# Exploring a minibinder interface through side-chain changes

The target is the SSB domain of single-stranded DNA-binding protein from Treponema pallidum.

Target sequence: VNHVVLVGRLTRDAELKYTSAGGALCRFSVAINRRRKSGDDWVEEVNFFDIVLWGRQGEVISQYLIKGKQVAVEGELRQSRWEQEGQSRSKVEISATNVQLLG

Starting binder: SRAFVEGIVRQLRFYYAAAMILLEDYAQGDEASKQTAANVLMKWLAKWQKYKGLLSEEQRRELRAKMREVARLLGLENDPSVKYKIQ

Predicted starting complex, target first:
Amino acid sequence: VNHVVLVGRLTRDAELKYTSAGGALCRFSVAINRRRKSGDDWVEEVNFFDIVLWGRQGEVISQYLIKGKQVAVEGELRQSRWEQEGQSRSKVEISATNVQLLG
Amino acid sequence: SRAFVEGIVRQLRFYYAAAMILLEDYAQGDEASKQTAANVLMKWLAKWQKYKGLLSEEQRRELRAKMREVARLLGLENDPSVKYKIQ
Repeated sequence: VNHVVLVGRLTRDAELKYTSAGGALCRFSVAINRRRKSGDDWVEEVNFFDIVLWGRQGEVISQYLIKGKQVAVEGELRQSRWEQEGQSRSKVEISATNVQLLG
Repeated sequence: SRAFVEGIVRQLRFYYAAAMILLEDYAQGDEASKQTAANVLMKWLAKWQKYKGLLSEEQRRELRAKMREVARLLGLENDPSVKYKIQ
């Protein structure tokens, strides 16, 4: 099973792009804060997740995906791999199936 | 169609997951997350009212129970505007 749901805030305005075939691609990152126990203390931890939203939903909502906007995201993890200057590179993104504007 | 109904059910379940995340944040001291979860519940109830007739009895039972749980955690389970819409 590969399913993720998260709630976070955009770190910057989303980017809306179109493929050569005309498909919409909306990209953004969300920050998620959590507190983690370390010994007897609590520490703040912030994680950043890259989100990709294809298609009409991305096209329609991208104008509202501005820095600081809170969203709920449903999707799955996707790993991309490639070569760059002879080095293996990889990236994990969340391929969103649904995004709900909050706040 | 069957695909449309499946999509509706997925979105109704997504509202539950989002609300429960926000309620956990509230329980850990993020006071604003309570109001955000209440706003999610209102959007959820609107979608439910529009489409509940298309769902199976089993799906309706599941989603009613989830909406009541979230309403209870928000202190809204006896609010008439919420209670009547869940039915």

All structures and effects on binding described here are computed predictions, untested by experiment.

## 1. Q11N+A18V+L22Q

What happens when the binder's first helix takes Q11N+A18V+L22Q?

Prediction: The mutant is predicted to be neutral, so the starting design stays. V18 sits more firmly against target A72 than alanine does, but Q22 only grazes target V7, where leucine makes a hydrophobic contact. The shorter N11 no longer reaches target Q100. Elsewhere, binder R10 gains contact with target E74, while binder F14 and Y15 lose target N98 and Q100, respectively. Gains and losses may cancel.

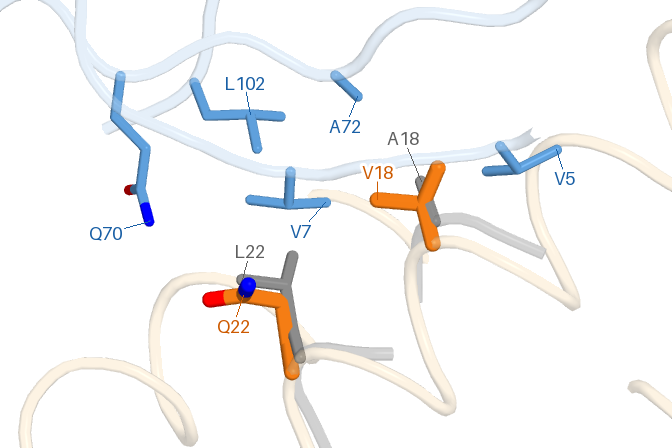
A18V+L22Q, with old side chains in gray, new ones in orange, and target V5, V7, Q70, A72 and L102 in blue. Here and below, any dashes link polar atoms that lie close in one sampled model; the discussion ignores those that don't recur across predictions.

## 2. R2E+E31K+L63F

How does the binder respond to R2E+E31K+L63F, two charge reversals and an added aromatic ring?

Prediction: The modelled interface fares about the same, and the changes are set aside. None of these positions contacts the target consistently, before or after. Binder Y15 loses its hydrogen bond and packing with target Q100, which suggests that this interaction is dispensable.

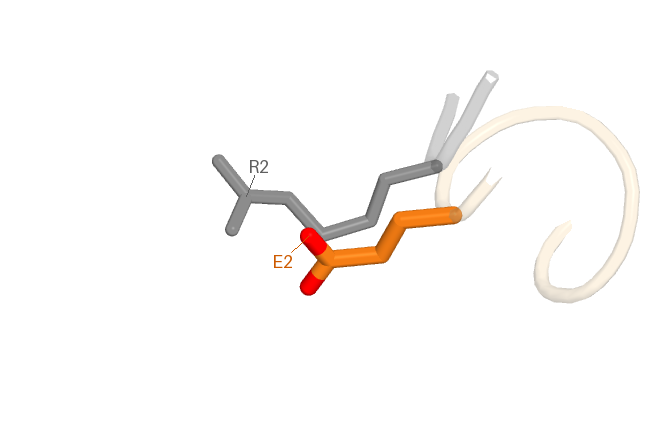
R2E, with no target residue near enough to be drawn.

## 3. L22H

What follows from L22H, which puts a polar ring in place of a leucine?

Prediction: Predicted binding is far weaker, and L22 stays. Leucine rests against V7 on a target strand, whereas the mutant cannot be placed reliably on the target. Polarity alone is an unlikely explanation, since glutamine is tolerated here in mutant 1, albeit alongside other changes. Histidine's rigid ring may fit the space poorly.

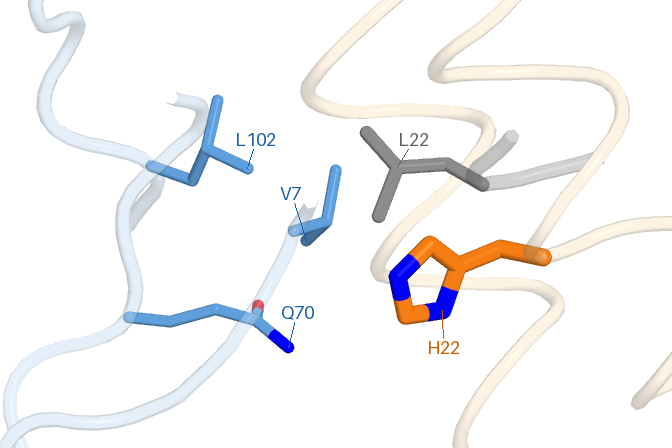
L22H beside target V7, Q70 and L102.

## 4. F14V+A18F+T36S

Suppose F14V+A18F+T36S moves the phenylalanine one turn along helix 1 and trims a side chain on helix 2. What would you expect?

Prediction: This mutant is inferior by the score and is dropped. In the starting design, F14 covers target V5, A72, V73, E74, N98 and Q100, A18 lightly meets the adjoining surface, and T36 lies against target L102. The mutant has no dependable binding arrangement. Removing the ring at 14 or crowding position 18 could each be responsible, but the three changes cannot be separated here.

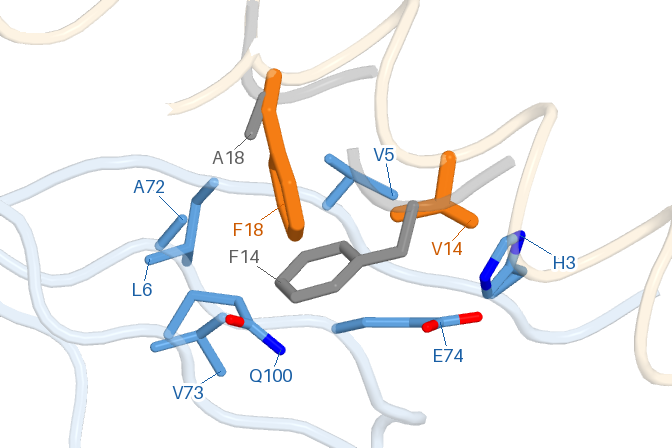
F14V+A18F among target residues including V5, A72, E74 and Q100.

## 5. Y84K

What does Y84K do by placing a positive charge on binder helix 4?

Prediction: The change is predicted to be harmless but offers no advantage, so it is not kept. Neither side chain has a lasting contact with the target. Elsewhere, binder R10 gains a salt bridge to target E74 and a hydrogen bond to target T97. Such polar pairings may add little because they replace favorable interactions with water.

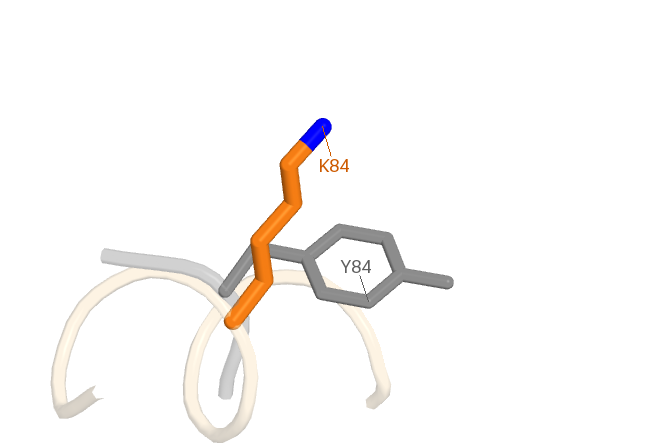
Y84K, with no target residue within drawing range.

## 6. Y15F

Y15F removes a single hydroxyl group from helix 1. Which way does the balance tip?

Prediction: The modelled interface improves slightly, making this the best design so far. Tyrosine both lies against target Q100 and hydrogen bonds to it, while phenylalanine keeps only the packing. The ring apparently supplies the useful part, although the contacts do not explain the small gain.

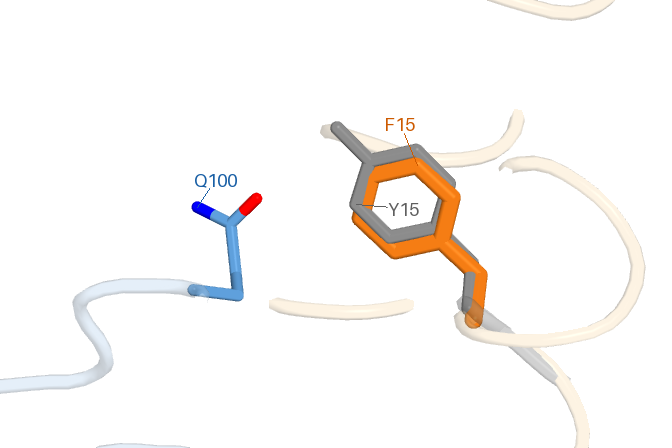
Y15F next to target Q100.

## 7. S1D+F15Y+A18I

What comes of S1D+F15Y+A18I, which adds an acid at the binder's N terminus, restores the tyrosine and enlarges position 18?

Prediction: Predicted binding is far stronger, and all three changes enter the best design so far. Where A18 only skims target V5, V7 and A72, I18 nestles against target A72, Q100 and L102. Binder Q11 also gains a hydrogen bond to target N98. D1, like the serine before it, makes no stable contact, and Y15 meets target Q100 more lightly than F15 does. Filling space at 18 with a hydrophobic side chain is a plausible explanation, but A18I is not tested alone.

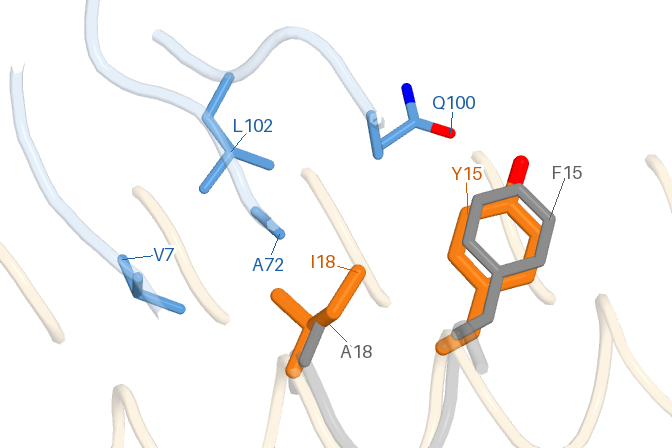
A18I+F15Y with target V7, A72, Q100 and L102.

## 8. V40I

How much difference does one extra carbon on helix 2 make, as in V40I?

Prediction: The mutant is slightly superior by the score and becomes the best design so far. Valine just reaches L102 in a target loop, while isoleucine settles against both target L102 and Q100, which binder I18 also contacts. This fuller packing may outweigh the loss of a hydrogen bond from binder K43 to the backbone of target L101.

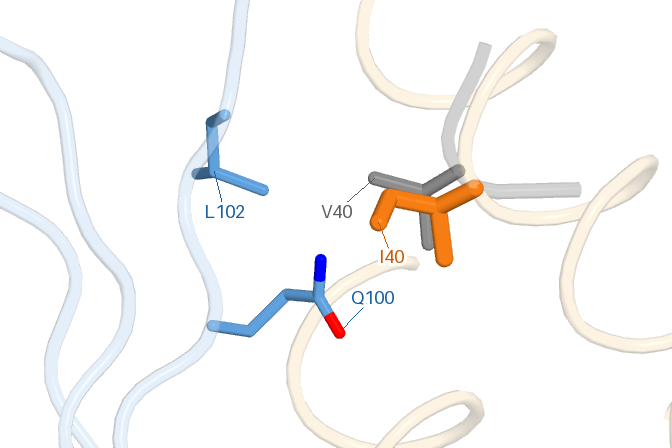
V40I alongside target Q100 and L102.

## 9. A17L

What is the effect of enlarging another helix 1 alanine through A17L?

Prediction: Predicted binding is essentially unchanged, so A17 remains. Both side chains lean on target V5, and leucine finds no additional partner. There seems to be room for the extra bulk but no reward for it.

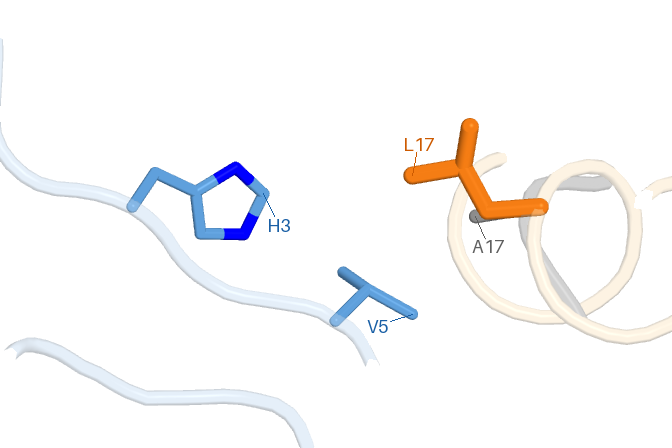
A17L near target H3 and V5.

## 10. A17M+I18W+T36Q

And if A17M+I18W+T36Q enlarges three interface side chains together?

Prediction: The modelled interface deteriorates sharply, and the mutant is discarded. Beforehand, binder A17 meets target V5, I18 meets target A72, Q100 and L102, and T36 meets target L102. Afterward, the binder's placement is too uncertain for contacts to be read. Tryptophan may be too bulky for position 18, though the other changes could contribute.

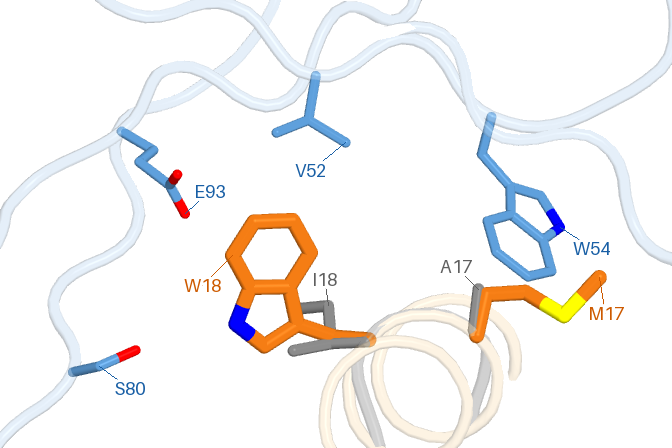
I18W+A17M, with the old binder laid onto the new pose and target V52, W54, S80 and E93 drawn.

## 11. I18L

I18L keeps the same atoms but moves the side chain's branch point. What does that do?

Prediction: The change is predicted to be strongly deleterious, and I18 stays. Isoleucine's fit against target A72, Q100 and L102 gives way to a complex with no well-defined arrangement. Because the two residues match closely in size and hydrophobicity, shape is the likely cause. Isoleucine branches next to the backbone, as does the valine tolerated in mutant 1. Leucine branches farther out, where it may crowd the target in a way that the small starting alanine cannot.

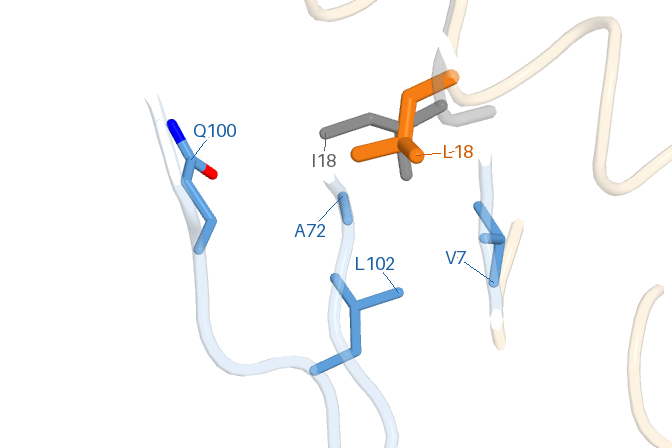
I18L amid target V7, A72, Q100 and L102.

## 12. A3E+Y15W+A32E

How does A3E+Y15W+A32E fare, with two new acids and a larger aromatic ring?

Prediction: It is far inferior by the score and is not carried forward. W15 forms a hydrogen bond to target Q100, which Y15 only brushes. E32 makes a salt bridge with target R9 where alanine has no regular partner, and position 3 stays out of the interface. These seemingly favorable contacts do not explain the decline.

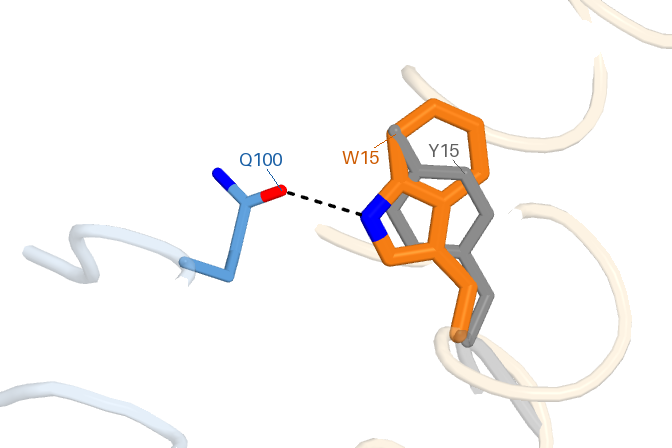
Y15W beside target Q100.

## 13. Q28E

What results when Q28E turns an amide on helix 1 into an acid?

Prediction: The effect is predicted to be neutral, and Q28 is retained. Glutamine grazes target R35, while glutamate grazes target R34, R35 and W42 without forming a salt bridge. Binder T36 also loses contact with target L102. Merely bringing opposite charges near each other appears to achieve little.

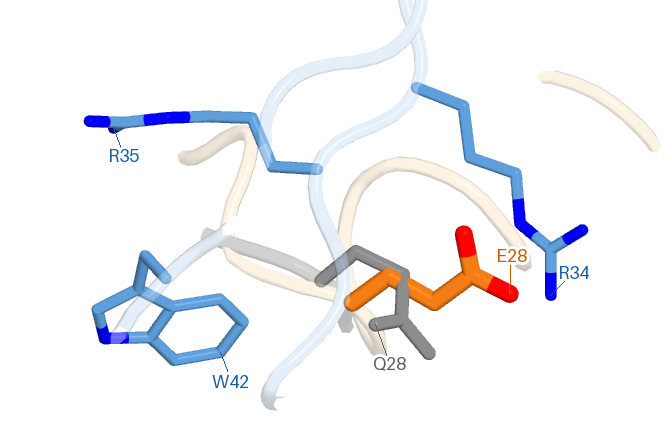
Q28E with target R34, R35 and W42.

## 14. F14S

Where does F14S lead, exchanging an aromatic ring for a small polar side chain?

Prediction: The change is predicted to be very harmful, so F14 stays. The ring's broad contact across the target's strands is replaced by a hydrogen bond to target E74. Binder Q11 also loses its bond to target N98, and binder I18 loses target Q100 and L102. New contacts from binder R10 and L22 to target H3 and L102, respectively, do not compensate. The ring probably helps hold its neighbors in place as well as covering the surface.

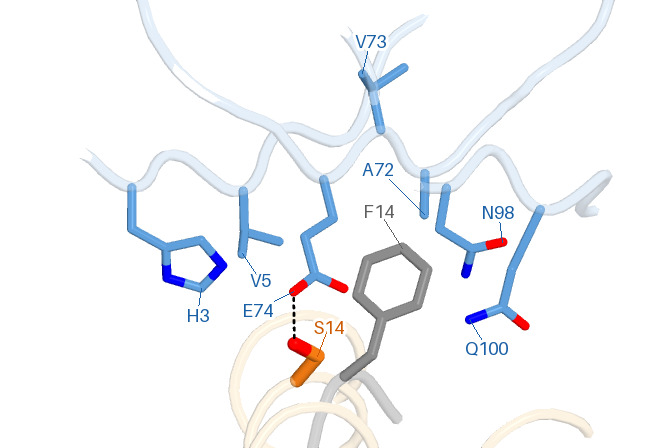
F14S facing target residues including V5, A72, V73, E74, N98 and Q100.

## 15. R10H

What should we expect from R10H, which replaces a long, charged side chain on helix 1 with a compact ring?

Prediction: Predicted binding is weaker, and R10 is kept. Arginine makes only glancing contact with target E74. Histidine hydrogen bonds to it, but binder F14 loses contact with target V5. The new bond may come at the price of a shift that disturbs hydrophobic packing.

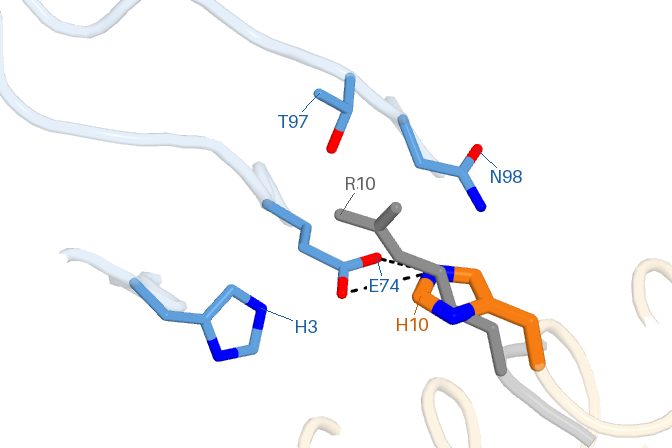
R10H near target H3, E74, T97 and N98.

## The final design and what the target favors

The overall best is mutant 8, which differs from the start by S1D+A18I+V40I. Its predicted binding is far stronger than that of the starting design, and its interface is modelled with confidence.

Final binder: DRAFVEGIVRQLRFYYAIAMILLEDYAQGDEASKQTAANILMKWLAKWQKYKGLLSEEQRRELRAKMREVARLLGLENDPSVKYKIQ

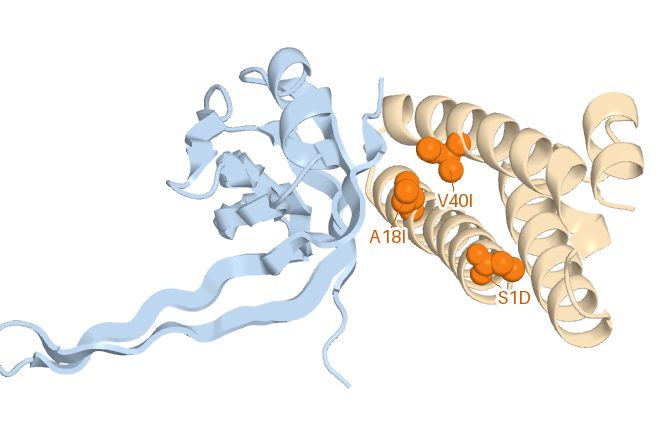
The whole final complex, with the target in pale blue, the binder in pale orange and side chains that differ from the start as orange spheres.

The predictions favor a closely fitted hydrophobic helix face laid across the target's strands. On the binder, this means phenylalanine at 14 to span the surface around target V5, A72 and E74, and isoleucine at 18 against target A72, Q100 and L102. Binder A17 and I21 together cover target V5 and V7, while binder Q11 hydrogen bonds to target N98. From helix 2, T36 and I40 meet target L102, with isoleucine slightly preferred to valine at 40. Alanine and leucine serve about equally at 17.

The predictions disfavor a small side chain at binder position 14, leucine at 18, and histidine at 10 or 22. Aromatic rings at 18 are also suspect, although they appear only alongside other changes. Added hydrogen bonds and salt bridges bring no dependable predicted gain, so they are best not bought at the expense of the packing around binder F14 and I18.